# Design review: a minibinder for an apple pectinesterase inhibitor domain

The binder covers a largely hydrophobic, helical face of a pectinesterase inhibitor domain-containing protein from apple (Malus domestica), with charged side chains along its rim. The design is a 64-residue minibinder whose two helices are joined by a short loop. Every structure here is computed, and every verdict on binding comes from a prediction rather than a measurement.

Target sequence: MPRAIIRFQHTPPPPLQSDVRTARALNSCVELFQYAVDCFHNALAFMDQLGTPGTPSFHDQIWKTNVQLTAAGTNAQTCQESFDIVKDGPLKTEVSNRVDDLSKLAGNALSLLVKIG

Starting design: MSKKKKKKKKKKEKEEKERGLDYIEAFKEFVEKLKRYMELTGLDTGEADEVLKELDEIRKKVKA

Backbone model:
Amino acid sequence: MPRAIIRFQHTPPPPLQSDVRTARALNSCVELFQYAVDCFHNALAFMDQLGTPGTPSFHDQIWKTNVQLTAAGTNAQTCQESFDIVKDGPLKTEVSNRVDDLSKLAGNALSLLVKIG
Amino acid sequence: MSKKKKKKKKKKEKEEKERGLDYIEAFKEFVEKLKRYMELTGLDTGEADEVLKELDEIRKKVKA
């Protein structure tokens, strides 16, 4: 078996714990950022379906868009928290920077959405 | 929705793509759609333009 497969298929007994914690946190953040992609695509789809302003249907689509943007920001924060147990270093700093970027983008999008709705 | 749609293919594509860059491009498409709606309804687009500029700076930073 290639060593790469052994790295993640090893049974729970004594792996290199710092590497495992970092790998788990990184994998969690990858999934959370991929979910943010889905959130933005869903928001885009809801914007494509906006009806007449001032109608209940329009307000519903704006609300759904808001939920997706909020979820993207929440996922960024969850990623940051997953790294709380990871030792400080260049990777953790890079993750924090990407979390700040995503959180700022989500917040800016929510602010723009308020102007429409 | 289900599992019968392109869900399996979509998940594999996400695993094969650059993780950070995909959300940046998705966000850009969303803001451009939002800006277009603001233009069509007579709303000011200045904040949307600022967000798009900031996004371009983040994209350059991530690619470097």
């Amino acid at each position: 078996m290639p060593r790469a497969i052994i790295r993640f298929q090893h049974t729970p007994p004594p792996p290199l714990q710092s590497d495992v914690r970092t790998a788990r946190a990184l994998n969690s953040c990858v999934e959370l950022f991929q979910y943010a992609v889905d959130c933005f695509h869903n928001a885009l789809a809801f914007m494509d379906q906006l009806g007449t302003p001032g109608t209940p249907s329009f307000h519903d689509q704006i609300w759904k868009t808001n939920v997706q943007l909020t979820a993207a920001g929440t996922n960024a924060q969850t990623c940051q928290e997953s790294f709380d147990i990871v030792k400080d270093g260049p990777l953790k700093t890079e993750v924090s920077n990407r979390v700040d970027d995503l959180s700022k983008l989500a917040g800016n999008a929510l602010s723009l959405l308020v102007k429409i709705g | 929705m289900s599992k019968k749609k392109k869900k399996k293919k979509k998940k594999k594509e996400k695993e094969e793509k650059e993780r950070g860059l995909d959300y940046i491009e998705a966000f850009k498409e969303f803001v451009e759609k939002l800006k277009r709606y603001m233009e069509l309804t007579g709303l000011d687009t200045g904040e949307a333009d600022e967000v798009l500029k900031e996004l371009d700076e983040i994209r350059k930073k991530v690619k470097a």

At the outset, the binder's first helix lies across target Phe33, Phe40, Leu44 and Met47, while its second runs along target Leu105 and Leu112. Each mutant carries one substitution in the binder and is compared with the reference, meaning the best design so far.

## 1. p.Phe27Tyr

Binder Phe27, in the first helix, rests against target Phe40, Leu105 and Ala109. In the predictions, p.Phe27Tyr appears to boost binding greatly, and the mutant becomes the reference. Tyrosine keeps those contacts and adds a hydrogen bond to the backbone of target Leu105. The hydroxyl may help seat the side chain, although this comparison does not show that the hydrogen bond itself is required.

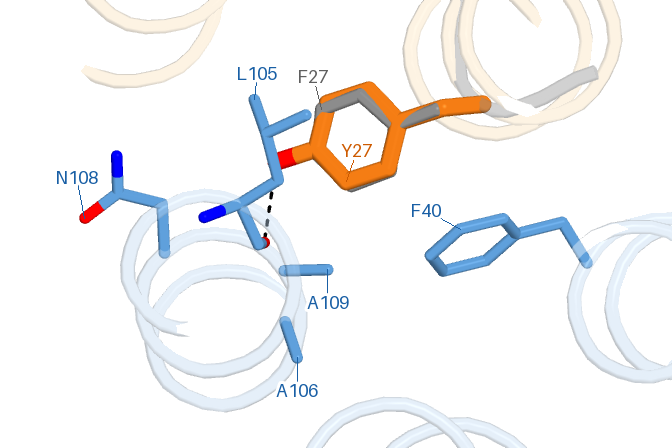
Binder p.Phe27Tyr beside target Phe40, Leu105 and Ala109, with the old side chain gray, the new one orange and target residues blue. Here and below, any dashes link polar atoms that lie close in one sampled model; some don't hold up in repeat predictions, and the text doesn't count them.

## 2. p.Lys33Arg

Binder Lys33, also in the first helix, touches target Leu44 and forms a salt bridge with target Asp48. The computed verdict on p.Lys33Arg is beneficial, and it is carried forward. Arginine keeps both interactions, while binder Tyr37 and Val62 pick up target Met47 and Arg7, respectively. The broad guanidinium group may pair better with the carboxylate.

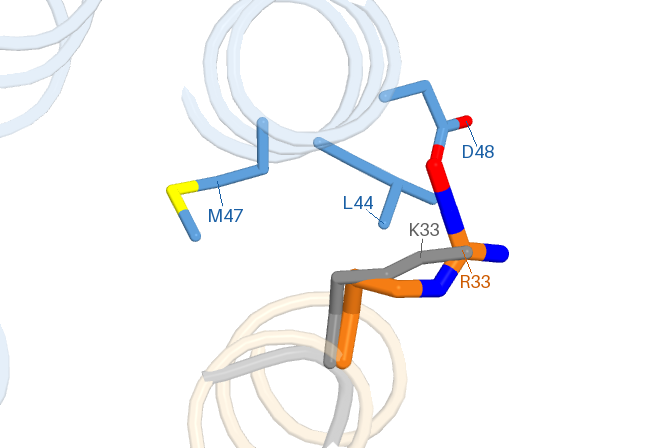
Binder p.Lys33Arg with target Leu44, Met47 and Asp48.

## 3. p.Ala48Gln

Binder Ala48, in the second helix, sits against target Leu112. After p.Ala48Gln, the binder is predicted to show a large loss in affinity relative to the reference. No reliable binding arrangement emerges. A methyl group probably fills the available space, leaving little room for a long polar side chain.

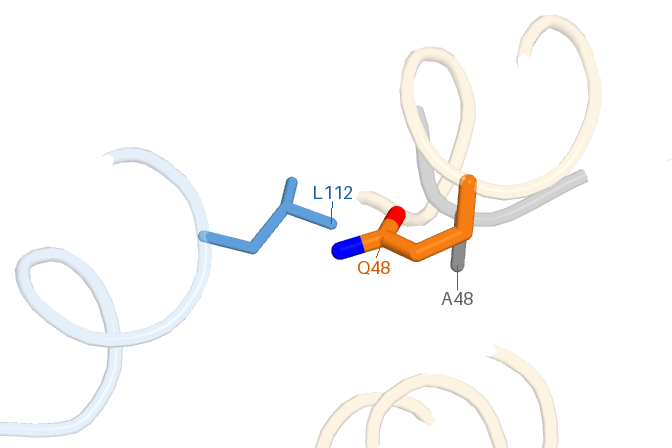
Binder p.Ala48Gln with target Leu112.

## 4. p.Met38Trp

Binder Met38, late in the first helix, contacts target Leu112, Lys115 and Ile116. The modelling suggests that p.Met38Trp severely compromises binding, so it is dropped. The mutant cannot be placed on the target with confidence. Flexible methionine can presumably follow this surface in a way that a wide, rigid indole cannot.

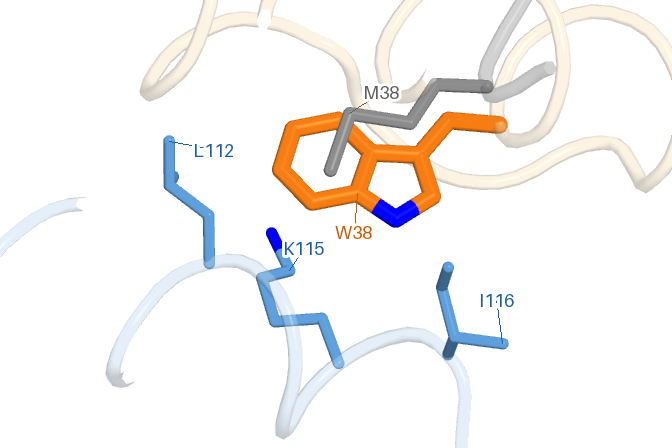
Binder p.Met38Trp with target Leu112, Lys115 and Ile116.

## 5. p.Glu29Lys

Binder Glu29, in the first helix, only grazes target His41 and Leu44. The predicted effect of p.Glu29Lys is inconsequential, and the reference stays. Lysine just brushes target Leu44, and the position seems too peripheral for its charge to matter. The contacts from binder Tyr37 to target Met47 and from binder Val62 to target Arg7 disappear, suggesting that neither is essential.

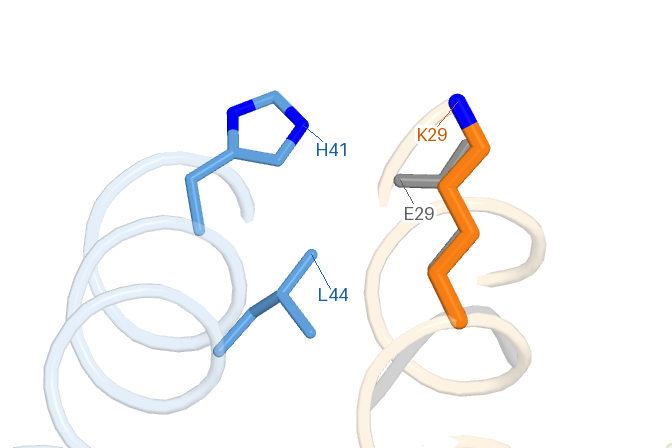
Binder p.Glu29Lys with target His41 and Leu44.

## 6. p.Tyr37Leu

Binder Tyr37, near the end of the first helix, nestles among target Met47, Leu50, Phe58 and Ile116. With p.Tyr37Leu, affinity is expected to fall far below that of the reference. Leucine retains target Phe58 and Ile116 but loses the others, and new contacts from binder Glu29 and Phe30 to target Leu44 do not compensate. The site probably needs the reach and flat face of a ring.

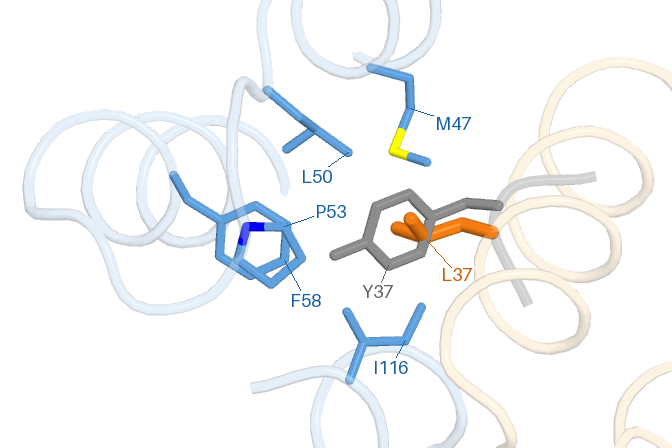
Binder p.Tyr37Leu with target Met47, Leu50, Phe58 and Ile116.

## 7. p.Glu47Asp

Binder Glu47, early in the second helix, forms a salt bridge with target Lys115. Computationally, p.Glu47Asp appears to be neutral, and it is not kept. Aspartate preserves the bridge and lies against the same lysine, whose flexibility likely lets it meet the shorter acid.

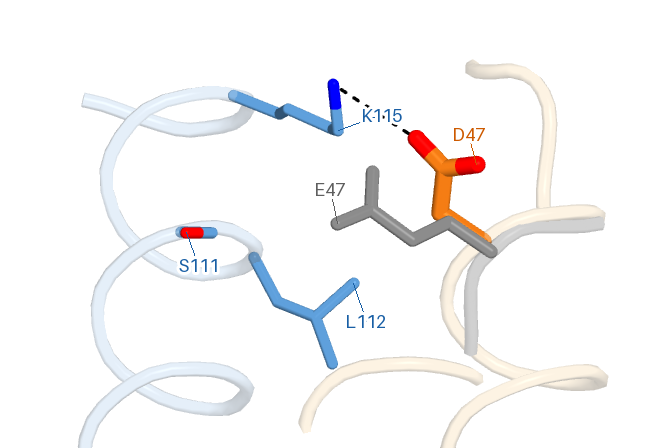
Binder p.Glu47Asp with target Ser111, Leu112 and Lys115.

## 8. p.Tyr37Val

This substitution returns to binder Tyr37 and its neighbours, target Met47, Leu50, Phe58 and Ile116. The modelled verdict on p.Tyr37Val is detrimental, so tyrosine stays. Valine touches only target Leu50 and Ile116, probably leaving the site underfilled. The contacts do not explain why it fares less badly than the larger leucine.

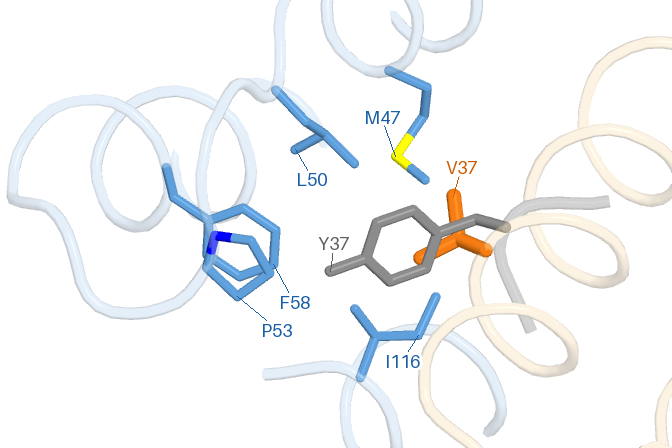
Binder p.Tyr37Val with target Met47, Leu50, Phe58 and Ile116.

## 9. p.Asp22Asn

In the reference, binder Asp22 of the first helix makes only glancing contact with target Val37. After p.Asp22Asn, predicted affinity is about level with the reference, which is retained. Asparagine skims the same valine just as lightly, so the negative charge seems to contribute little.

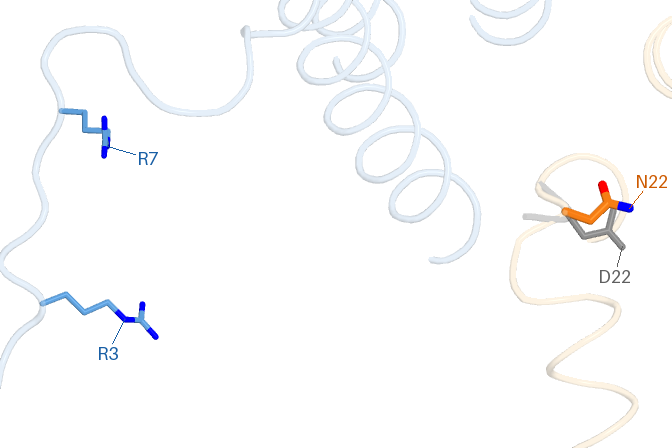
Binder p.Asp22Asn with target Arg3 and Arg7.

## 10. p.Phe30Tyr

Binder Phe30 projects from the first helix into a pocket lined by target Ala43, Met47, Thr65, Leu69 and Ala109. In the predictions, p.Phe30Tyr appears to weaken binding sharply, and it is discarded. Tyrosine touches the same residues and binder Val31 gains target Leu112, so lost contacts do not account for the result. A plausible cost is burying a hydroxyl with no hydrogen-bond partner, unlike the same exchange at binder position 27.

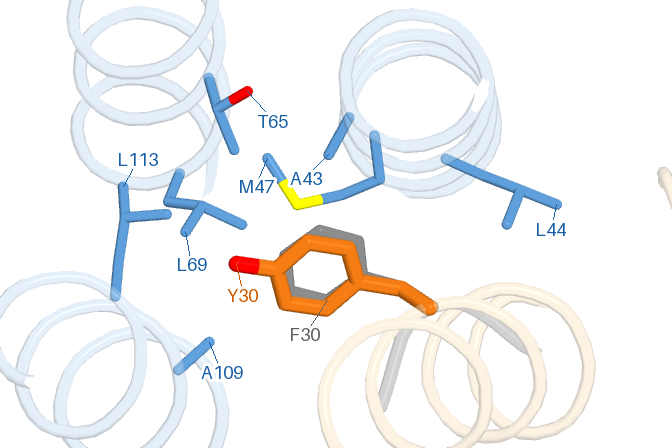
Binder p.Phe30Tyr with target Ala43, Met47, Thr65, Leu69 and Ala109.

## 11. p.Leu34Phe

Binder Leu34, a turn further along, fits between target Met47, Leu112 and Ile116. The p.Leu34Phe mutant is computed to be detrimental and is set aside. The ring adds target Leu113, but binder Met38 loses target Leu112 and Ile116, and binder Leu43 in the loop also loses that isoleucine. The extra bulk seems to prop its neighbours away from the target.

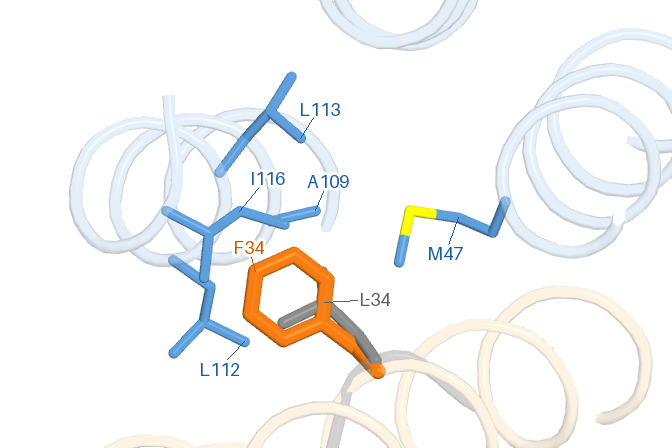
Binder p.Leu34Phe with target Met47, Leu112, Leu113 and Ile116.

## 12. p.Leu34Tyr

The same binder leucine, against target Met47, Leu112 and Ile116, now becomes tyrosine. After p.Leu34Tyr, the binder is expected to lose much of its affinity relative to the reference. The prediction gives no dependable complex to inspect. Tyrosine likely compounds the crowding inferred for phenylalanine by bringing a polar tip into a greasy site.

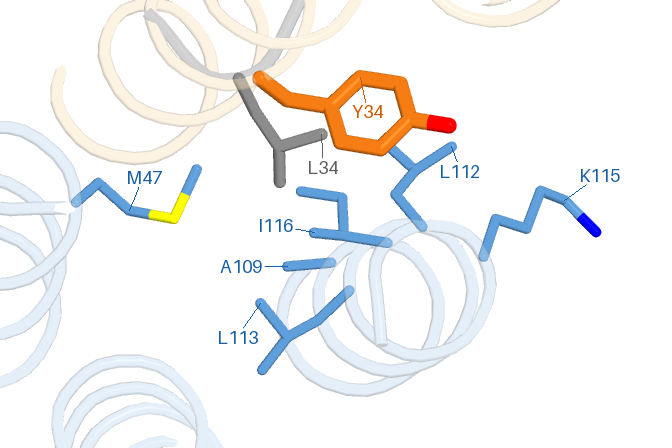
Binder p.Leu34Tyr with target Met47, Leu112, Leu113 and Ile116.

## 13. p.Ala26Leu

Binder Ala26, in the first helix, faces target Val37 and His41. According to the modelling, p.Ala26Leu greatly impairs binding, and alanine stays. The mutant's position on the target is uncertain. The two helices probably approach too closely here to admit a larger side chain, even a hydrophobic one.

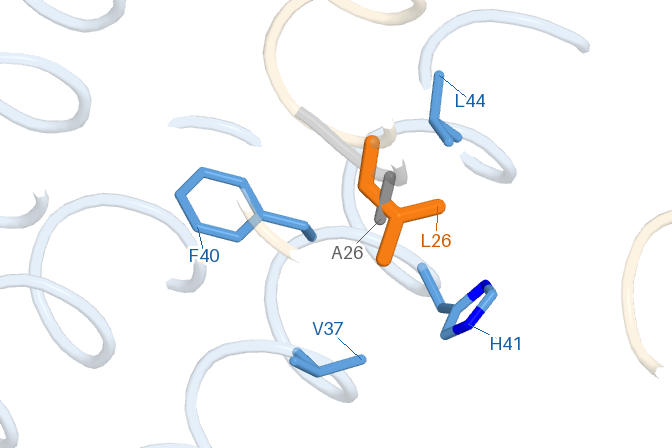
Binder p.Ala26Leu with target Val37, Phe40 and His41.

## 14. p.Tyr37Met

Methionine now replaces binder Tyr37, which contacts target Met47, Leu50, Phe58 and Ile116. The predicted verdict on p.Tyr37Met is strongly detrimental, leaving the reference in place. Of those partners only Ile116 remains, and binder Leu43 loses its hold on that residue. Together with leucine and valine, this suggests that hydrophobicity alone cannot replace the shape of tyrosine.

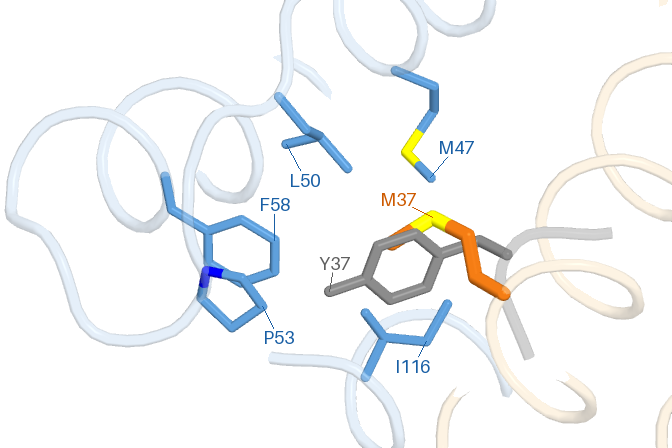
Binder p.Tyr37Met with target Met47, Leu50, Phe58 and Ile116.

## 15. p.Glu47Trp

Binder Glu47, the salt-bridge partner of target Lys115, becomes tryptophan. With p.Glu47Trp, computed affinity drops steeply relative to the reference, and no credible complex results. Since aspartate is tolerated, the likely cause is the missing charge, the added bulk or both; this mutant cannot separate them.

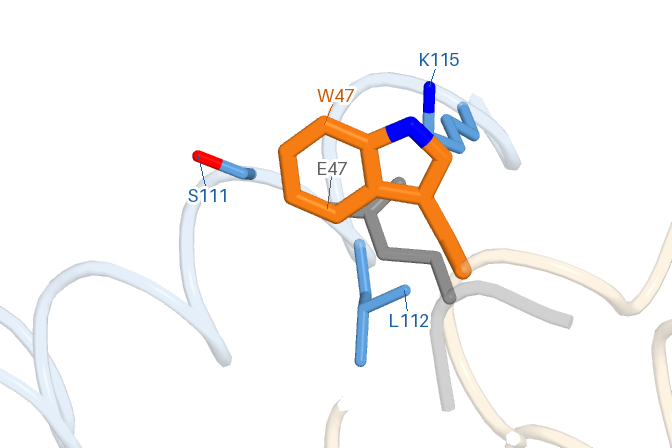
Binder p.Glu47Trp with target Ser111, Leu112 and Lys115.

## 16. p.Ala26Gln

Binder Ala26, against target Val37 and His41, this time takes a polar side chain. In the predictions, p.Ala26Gln appears to compromise binding heavily, and it is dropped. Glutamine gives up target Val37, meets target Phe40 and hydrogen-bonds to target His41. As with leucine, size is the probable obstacle, and the new hydrogen bond does not offset it.

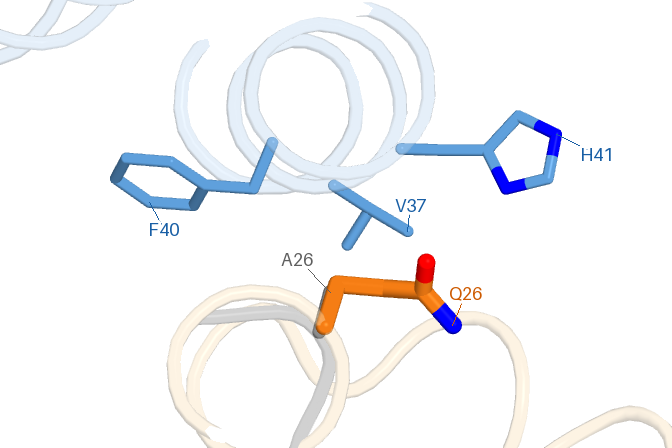
Binder p.Ala26Gln with target Val37, Phe40 and His41.

## 17. p.Glu16Leu

Binder Glu16, earlier in the first helix, has no consistent contact with the target. The computed verdict on p.Glu16Leu is strongly beneficial, and the mutant becomes the reference. Leucine settles against target Leu26, Cys29, Val30 and Phe33, and the binder shifts on the target. Binder Lys12 now touches target Leu26 and hydrogen-bonds to target Asn27, while binder Tyr23, Ala26 and Phe30 lose target Val37, His41 and Ala109, respectively. Covering a hydrophobic patch that suits glutamate poorly probably anchors more of the helix and outweighs those losses.

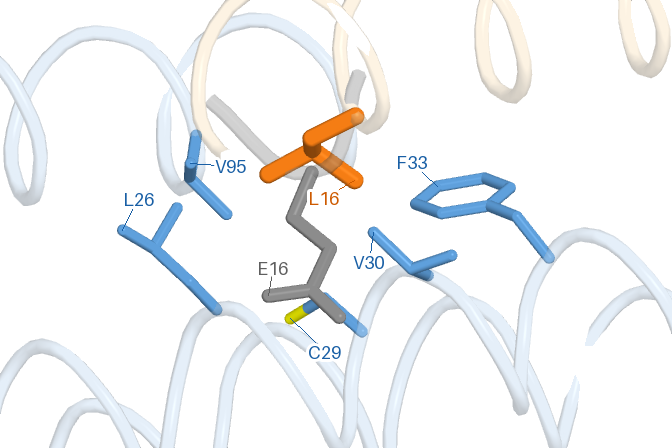
Binder p.Glu16Leu with target Leu26, Cys29, Val30 and Phe33, with the old binder laid onto the new pose.

## 18. p.Tyr27Met

Binder Tyr27 contacts target Phe40, Leu105 and Ala109 and hydrogen-bonds to the Leu105 backbone. After p.Tyr27Met, predicted affinity roughly matches the reference, so tyrosine stays. Methionine keeps target Phe40 and Leu105, trades Ala109 for Ala106 and makes no hydrogen bond. Elsewhere, gains include binder Ile24 against target Leu102 and a salt bridge from binder Glu54 to target Lys104. With binder Leu16 present, the hydrogen bond is apparently dispensable, perhaps because a flexible side chain can fit the site another way.

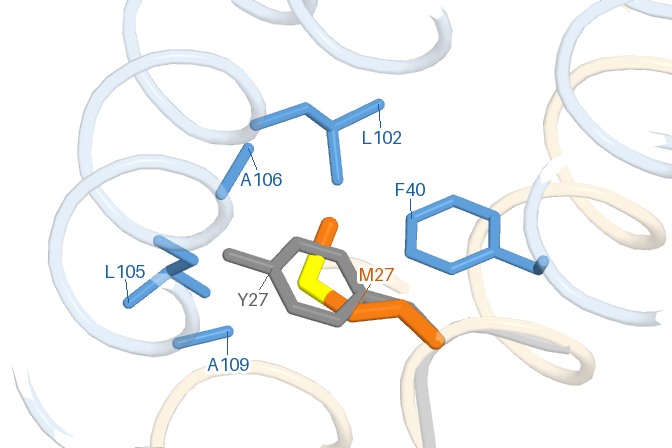
Binder p.Tyr27Met with target Phe40, Leu105, Ala106 and Ala109.

## What this target wants from a binder

The best design overall combines p.Glu16Leu, p.Phe27Tyr and p.Lys33Arg. It is predicted to bind far better than the starting design, with a confidently modelled interface.

Final design: MSKKKKKKKKKKEKELKERGLDYIEAYKEFVERLKRYMELTGLDTGEADEVLKELDEIRKKVKA

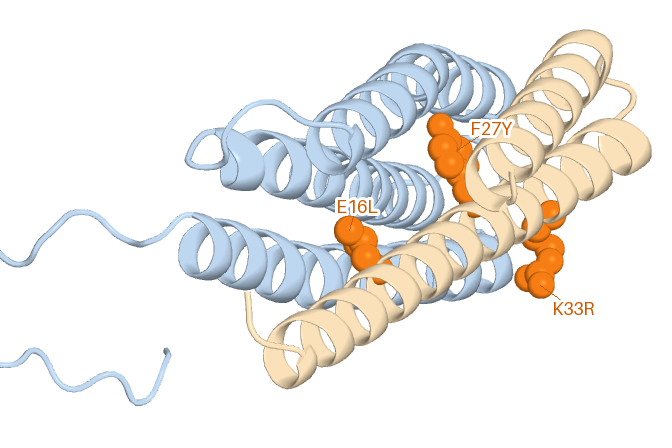
The whole final complex, with the target pale blue, the binder pale orange and side chains that differ from the start as orange spheres.

The predictions favor a long hydrophobic stripe on the binder's first helix, with each side chain fitted to its site. They favor leucine at binder position 16 for the patch around target Leu26 and Val30, and tyrosine or, in the final setting, methionine at 27. The stripe continues with phenylalanine at 30, leucine at 34, tyrosine at 37 and methionine at 38, covering the target from Ala43 and Met47 across to Leu112 and Ile116. Binder Tyr23, Leu55 and Ile58 also lie in the interface but remain untested.

At the rim, the predictions favor arginine at binder position 33 opposite target Asp48, and either acid at binder position 47 opposite target Lys115. Charge appears to matter little at binder positions 22 and 29.

The predictions argue against enlarging binder Ala26 or Ala48, placing aromatic rings at 34 or tryptophan at 38 or 47, adding a hydroxyl at 30, and exchanging Tyr37 for a non-aromatic side chain. In these models, a new contact or hydrogen bond pays off only when the side chain also suits the space available.